# Side-chain swaps in a minibinder against a bacterial phosphodiesterase

The surface this binder covered on the bacterial phosphodiesterase was a patchwork of loops and short stretches of helix, mixing acidic side chains with exposed nonpolar ones. The 69-residue minibinder laid two helices across it. All structures and binding effects here came from computational prediction, so treat them as plausible estimates rather than measurements.

Target sequence: MNPIDALARLFAEEGTRDYFGEPVSQAAHMLQAAALAARDGAPEPLVAAALLHDIGHFHGLHTGADLMRGTDNRHGDTGADWLARWFGAAVCEPVRLHVDAKRYLCAVEPGYHDRLSEASKYTLSVQGGPMGAGEAAAFAKAPYAADAVRLRRWDEAAKDPEADVPPFERYRPMLQRQLRHGGQ

Starting binder: LTPKQKKLAALLEVNAAINAEFRKERAILKKRLAEEGTEENREALERLNKSRKEYIAGFEASFKAIVDE

Predicted structure:
């Protein structure tokens, strides 16, 4: 199966559910993050990372109780591991790191925590809270940490219930170029 | 789930139902506006958007109140 067709199905089918505690669906959230990355002139791998950063949530969270259980920090690793089958590190590693990028920004940027949505403050608290100094220093050394920080800023901003953004299919040519075998 | 998590879960289920109603009405009003670009149709969409902003602010206050318990 073409992995881009699999992603399109996930956006159409799983992506219609609410994004935890936010006024947007999961698909709308990820599409807005991609649109923000593109607006800021991000390189294509990072636009793809923004588009796909929450695909680790696509496991059918149906009740409020299921949503509460799904707030852990594993979705970054789950999503990145799935994407690594077809995409390079420049796509996958910002996705892997974006949950910890929130924890990092809370540790190093004054006022960042106060600007988080209430849902993001809650998920921060269950995902390990702000980083300690040693942990933040280690995070900053990771090869794609800067990209993950940029991705996290788009992720937090991508919560507008009224935004009109390009649909998934507008990104298909870009995603094709990012495939390790199909893009070259 | 803890008692706090149970309250949040219940709030999230109510929120999902209300968001579904806002999305449904927004789709209707956007279709009307695309078909006929009258001032009345623009104003109806603006009123819905304002109501949704007010709802979102209330939801966030409720969410925060439960978290802060």
């Amino acid at each position: 199966m073409n992995p881009i067709d699999a992603l399109a199905r996930l956006f159409a089918e799983e992506g219609t559910r609410d994004y935890f505690g936010e006024p947007v669906s999961q698909a709308a959230h990820m599409l807005q993050a991609a649109a923000l990355a593109a607006r800021d002139g991000a390189p294509e791998p990072l636009v793809a990372a923004a588009l796909l950063h929450d695909i680790g949530h696509f496991h059918g969270l149906h009740t409020g109780a299921d949503l509460m259980r799904g707030t852990d920090n594993r979705h970054g690793d789950t999503g990145a591991d799935w994407l690594a089958r077809w995409f390079g590190a420049a796509v996958c590693e910002p996705v892997r790191l974006h949950v910890d990028a929130k924890r990092y920004l809370c540790a190093v940027e004054p006022g960042y925590h106060d600007r988080l949505s209430e849902a993001s403050k809650y998920t921060l608290s269950v995902q390990g809270g702000p980083m300690g100094a040693g942990e933040a220093a280690a995070f900053a050394k990771a090869p794609y940490a800067a990209d993950a920080v940029r991705l996290r800023r788009w992720d937090e901003a991508a919560k507008d219930p009224e935004a009109d953004v390009p649909p998934f299919e507008r990104y298909r040519p870009m995603l094709q170029r990012q495939l390790r075998h199909g893009g070259q | 789930l803890t008692p706090k998590q149970k309250k949040l879960a219940a709030l999230l289920e109510v929120n999902a139902a209300i968001n579904a109603e806002f999305r449904k009405e927004r789709a209707i009003l956007k279709k009307r506006l695309a078909e006929e670009g009258t001032e009345e149709n623009r104003e109806a969409l603006e009123r819905l958007n304002k109501s949704r902003k007010e709802y979102i602010a209330g939801f966030e206050a409720s969410f925060k109140a439960i978290v802060d318990e």

Each mutant was built on the current lead, meaning the best design up to that point, and compared with it. All swaps were in the binder.

## L8->M + F59->Q

L8, on helix 1, rested against the target's M68 and Y122, while F59, on helix 2, covered target G21. Predicted affinity fell. M8 kept M68 but lost Y122, and Q59 found no lasting partner. Both swaps probably thinned the nonpolar packing, though their shares could not be separated.

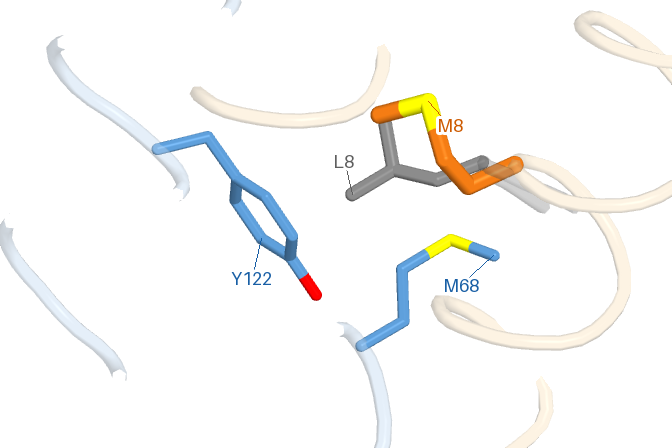
L8->M beside target M68 and Y122, with the old side chain gray, the new one orange and target residues blue. The close-ups each come from a single predicted structure, whose polar contacts are dashed; only those that persist from model to model count as bonds in the text.

## L8->F + R26->E

L8 touched target M68 and Y122. Farther along helix 1, R26 formed a salt bridge with target D164 and a hydrogen bond to the E162 backbone. Predicted binding was far weaker, and the binder could not be placed reliably. A glutamate facing that acidic loop was a likely problem, although the bulkier F8 may also have fitted poorly.

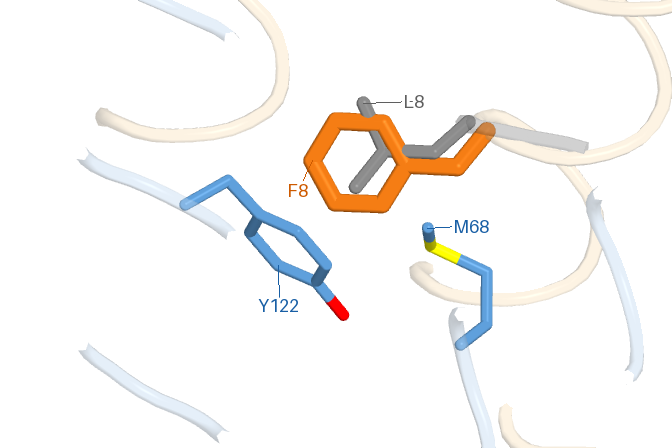
L8->F with target M68 and Y122.

## E13->L + F63->V

E13, on helix 1, hydrogen-bonded to the backbone of target G64. F63, on helix 2, sat among target F20, E118, A119 and Y122. Predicted affinity dropped sharply, leaving no trustworthy bound structure. Valine was probably too small to fill the ring's space, but leucine also could not make the E13 hydrogen bond.

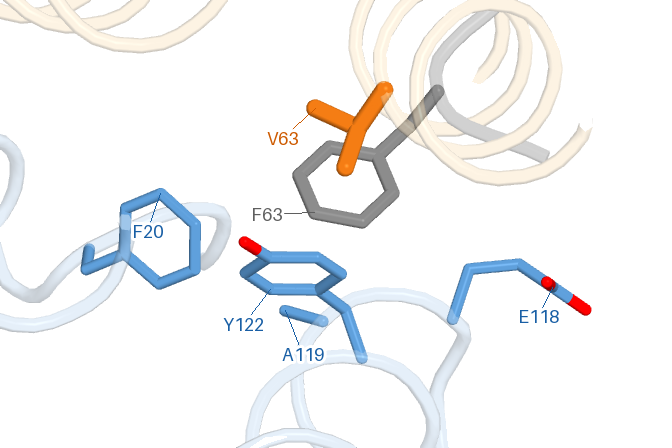
F63->V among target F20, E118, A119 and Y122.

## N49->E + I56->Y

On helix 2, N49 lay against target E162 and I56 against target P23. Predicted binding was essentially unchanged, so the starting design remained the current lead. Y56 kept P23 and added a hydrogen bond to target E22, while E49 put a negative charge beside E162. Binder R52 also lost its bond to the P23 backbone. Gains and losses may have cancelled, or each may have been small.

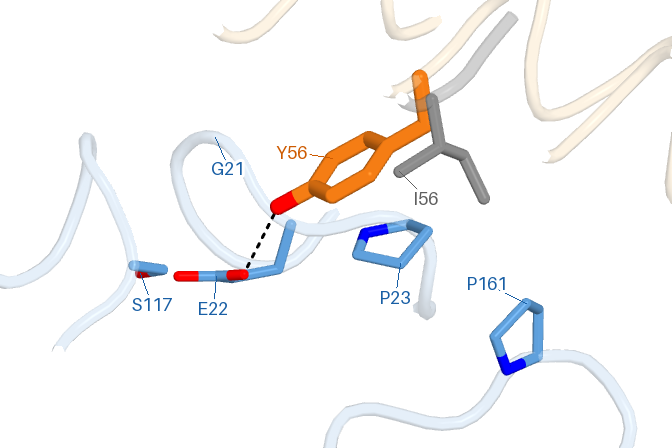
I56->Y near target E22, P23 and P161.

## Q5->E + A9->L

Early in helix 1, Q5 contacted target M68 and A9 contacted target G64. Predicted affinity held about level, and neither swap was kept. E5 still touched M68, and L9 reached target A65 and M68 as well as G64, while binder L1 lost A65. The wider packing at position 9 brought no net benefit in this pairing.

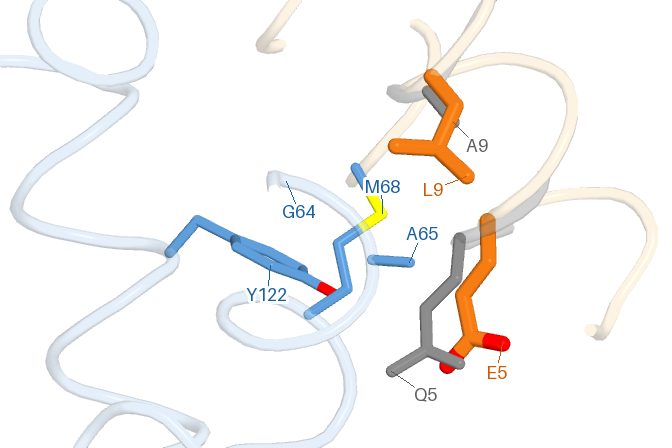
Q5->E + A9->L with target G64, A65, M68 and Y122.

## R52->G + E60->Q

R52, on helix 2, bonded to the backbone of target P23 and leaned on P161. Binder E60 touched target E118 and sat close to the similarly charged E22. Predicted affinity rose, and this mutant became the current lead.

Q60 hydrogen-bonded to the E118 backbone, while G52 made no persistent contact. Elsewhere, binder A16 met target D18, binder N19 met P23, and binder R26 moved its backbone bond from target E162 to P161. Relief of charge repulsion was one plausible cause, and room to settle after removal of the long arginine was another.

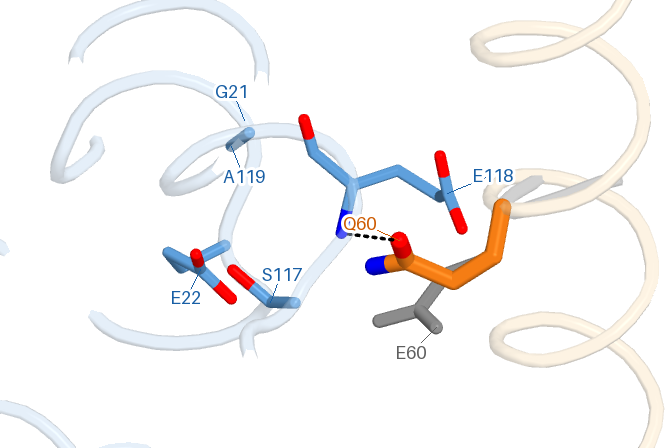
E60->Q near target E22, S117 and E118.

## A16->V + F63->Q

A16, midway along helix 1, touched target D18, and F63 still occupied the site formed by target F20, E118, A119 and Y122. The pair gave much weaker predicted binding and no dependable placement. Polar glutamine was probably a poor substitute for the ring, consistent with the valine mutant at 63. Branched V16 could also have crowded D18.

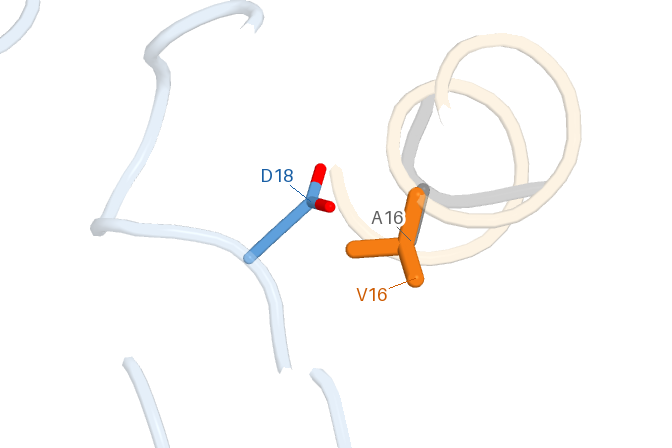
A16->V overlaid on the current lead's pose, next to target D18.

## A9->K + A16->M

These two helix 1 alanines faced target G64 and D18, respectively. Predicted affinity fell steeply. No credible complex emerged, so contacts could not explain the result. Both swaps put long side chains where a methyl group had already reached the target, making crowding a reasonable guess.

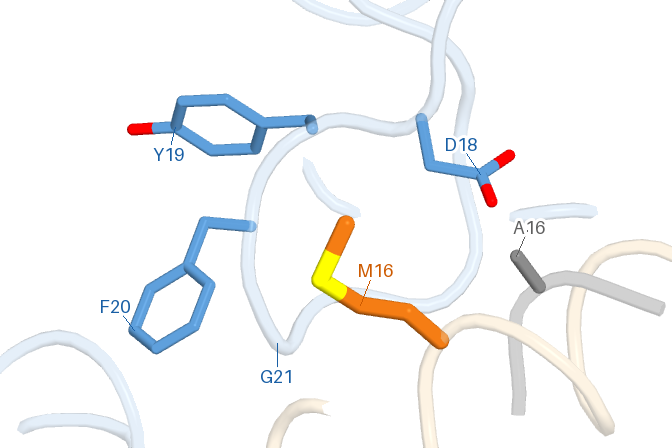
A16->M beside target D18, Y19, F20 and G21.

## Q5->E

This single swap revisited Q5, which lay against target M68. Predicted binding was weaker. E5 kept that contact, and the only loss was distant, between binder R26 and target E162, so the local contacts offered little explanation. Extra negative charge may have suited this acidic surface poorly. If so, A9->L might have masked the cost earlier, though that was on a different lead.

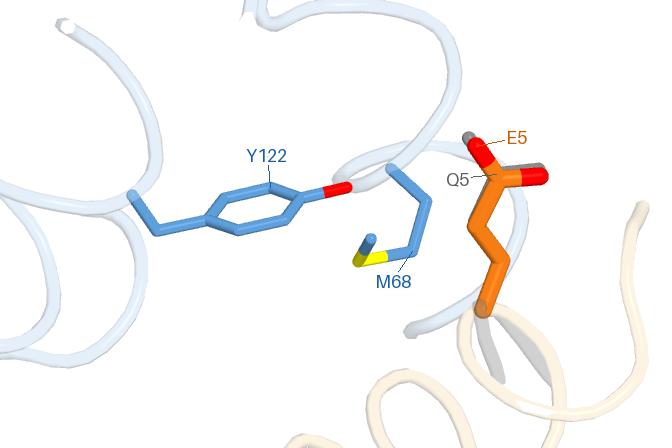
Q5->E with target M68 and Y122.

## L1->F + K53->I

L1, at the binder's N-terminal tip, touched target A65 and M68. K53, on helix 2, formed a salt bridge with target E162. A large fall in predicted affinity followed, with the binder's position left uncertain. Isoleucine could not replace the charge pair, and phenylalanine may have been awkward at the tip, but neither was tested alone.

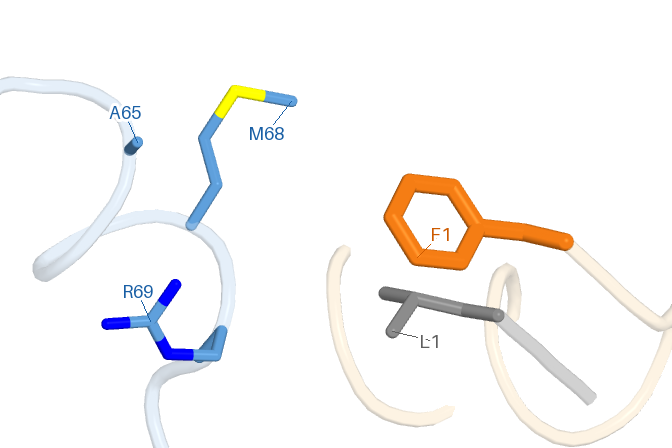
L1->F near target A65, M68 and R69.

## L12->F + K64->Q

L12, on helix 1, nestled against target F20, L67 and M68, while K64, on helix 2, lay along target E118. Predicted binding came out far weaker.

F12 kept F20 but otherwise turned to target G21 and A119, and Q64 lost hold of the target. Binder N19 and R23 gained contacts with target E22 and S25, respectively, while binder L1, Q5 and L8 lost theirs with A65 or M68. The larger ring may have levered the start of helix 1 away, and removing a positive charge beside E118 could have added to the cost.

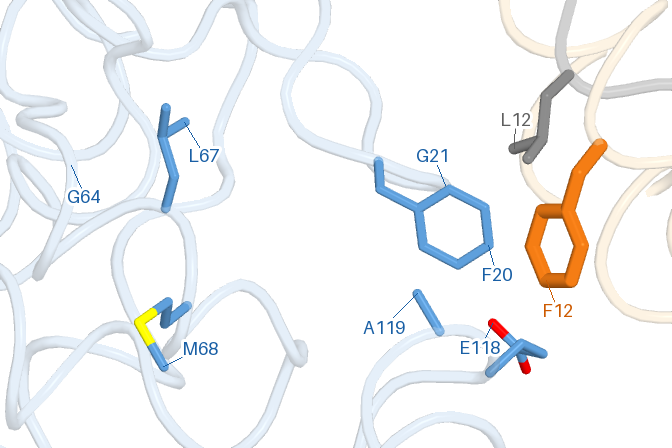
L12->F among target F20, G21, L67, M68 and A119.

## A9->M

A9 had only target G64 within reach of its methyl group. With methionine there, predicted binding was stronger, and the mutant took over as the current lead.

M9 lay against target M68 and R69. Binder L1 and Q5 shifted to R69, the latter through a backbone hydrogen bond, and binder F63 picked up M68 as L8 let it go. A flexible, unbranched, nonpolar chain seemed to suit this patch. Branched leucine and charged lysine had been tried here only alongside other swaps, so their own effects remained unknown.

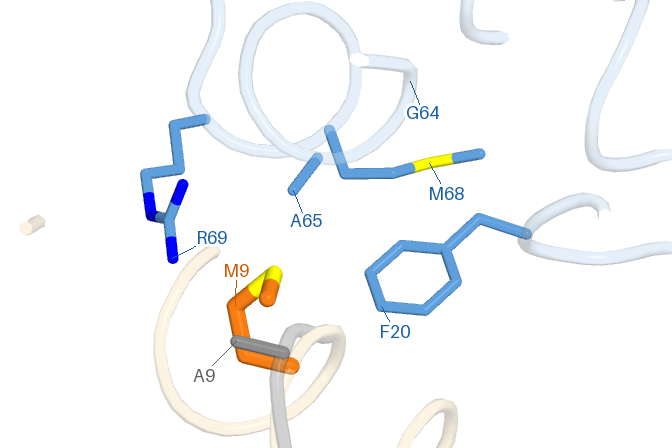
A9->M with target G64, A65, M68 and R69.

## N19->I + Q60->T

N19, on helix 1, touched target P23, and Q60 held its hydrogen bond to the target's E118 backbone. Predicted affinity plunged, and no reliable arrangement was found. Threonine may have been too short to reach that backbone. Both new residues also branch at the beta carbon, which helices generally tolerate less well.

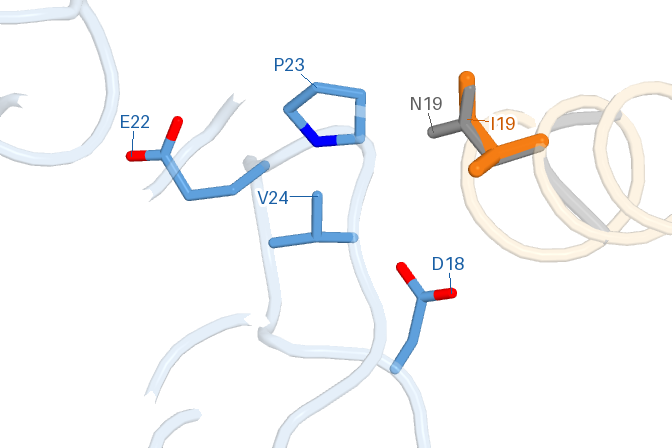
N19->I overlaid on the current lead's pose, near target D18, E22, P23 and V24.

## I56->Y

In the current lead, I56 contacted target P23 and P161. Tyrosine left predicted affinity about where it was and was not carried forward. Y56 kept P23 and again bonded to target E22, but gave up P161. An exposed hydrogen bond competes with water, which may be why the trade earned nothing.

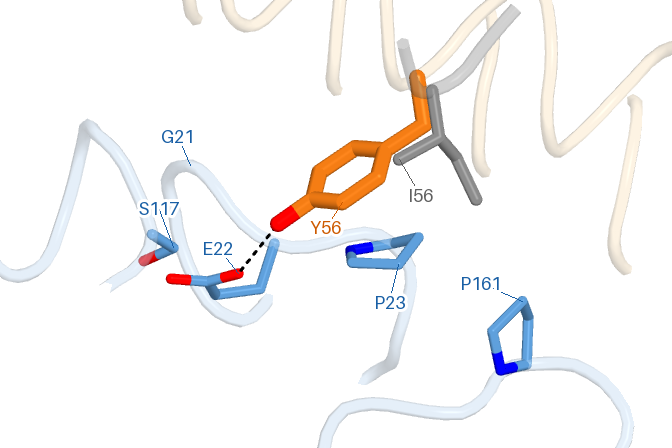
I56->Y with target E22, P23 and P161.

## A34->K + Q60->E

A34, on helix 1, had no regular contact with the target, while Q60 bonded to the backbone of target E118. Predicted binding hardly changed, and the current lead stayed.

K34 made no lasting contact either. E60 kept the backbone bond despite sitting near the negative charges of target E22 and E118. Unless K34 compensated from a distance, charge at position 60 mattered little here, a reason not to credit E60->Q alone for the earlier gain.

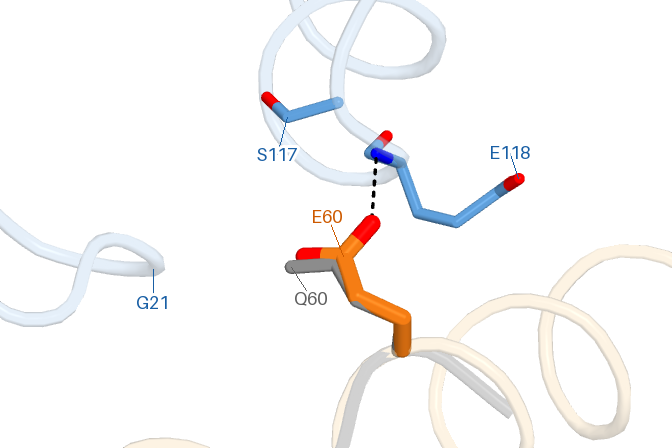
Q60->E beside target G21, S117 and E118.

## G52->H + K53->R

G52 offered the target no side chain, and its neighbor K53 paired with target E162. Predicted affinity rose, making this the current lead.

H52 rested on target P161, R53 preserved the salt bridge, and binder R23 gained a bond to the target's P23 backbone. Binder I56 lost P161, and binder K30 lost a bond to the E162 backbone. Histidine may have filled the space more comfortably than the original arginine while supporting the helix better than glycine, but R53 could equally have contributed.

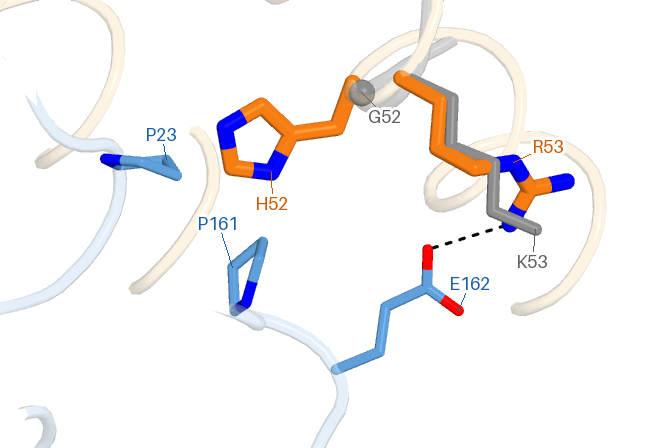
G52->H + K53->R with target P23, P161 and E162.

## R26->D + N49->H

R26 lay against target P161 and bonded to its backbone, while N49 touched target E162. The result was weaker predicted binding. H49 kept E162, but D26 no longer engaged the target, and binder R23 lost its bond to target P23. As with glutamate at 26, the likely trouble was a shorter, negative side chain facing an acidic loop, although neither acid was tested alone.

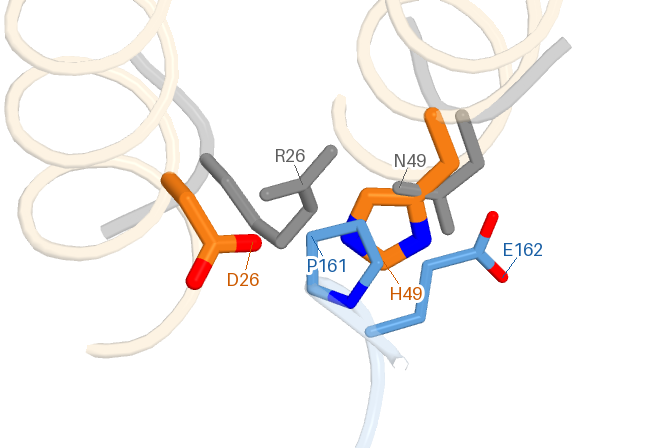
R26->D + N49->H near target P161 and E162.

## The best design and what the predictions favored

The best design overall came from the G52->H + K53->R mutant. Relative to the start it carried A9->M + R52->H + K53->R + E60->Q. Its predicted binding was far stronger, and its interface was modelled with confidence.

Final binder: LTPKQKKLMALLEVNAAINAEFRKERAILKKRLAEEGTEENREALERLNKSHREYIAGFQASFKAIVDE

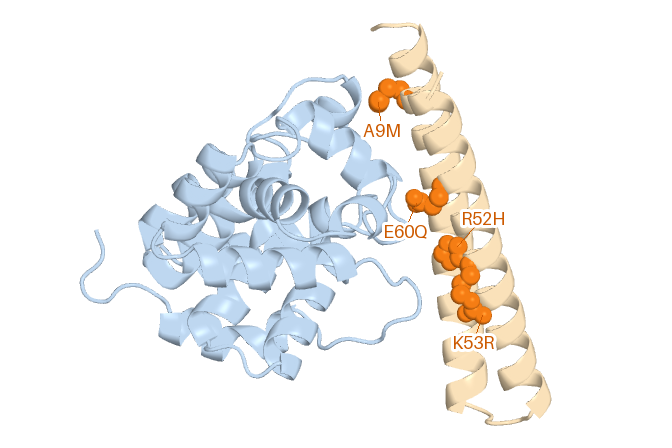
The whole final complex, with the target pale blue, the binder pale orange and side chains that differ from the start as orange spheres.

The predictions favored nonpolar packing over the target's F20, M68 and Y122, supplied by binder L8, M9, L12 and F63, with F59 covering target G21. Methionine at 9 was the only gain traced to a single swap. Most other preferences were inferred from paired swaps.

Around the target's acidic residues, the favored binder was positively charged: R23 at target D18, R26 at the P161 backbone, K30 at D164, R53 at E162 and K64 along E118. It also kept a small residue at 16, asparagine at 19 and histidine at 52. Position 56 accepted isoleucine or tyrosine, and position 60 glutamine or glutamate.

The predictions argued against acids at binder positions 5 and 26, loss of the ring at 59 or 63, aromatic replacements for the leucines at 1, 8 and 12, extra bulk at 16, and beta-branched residues at 19 and 60.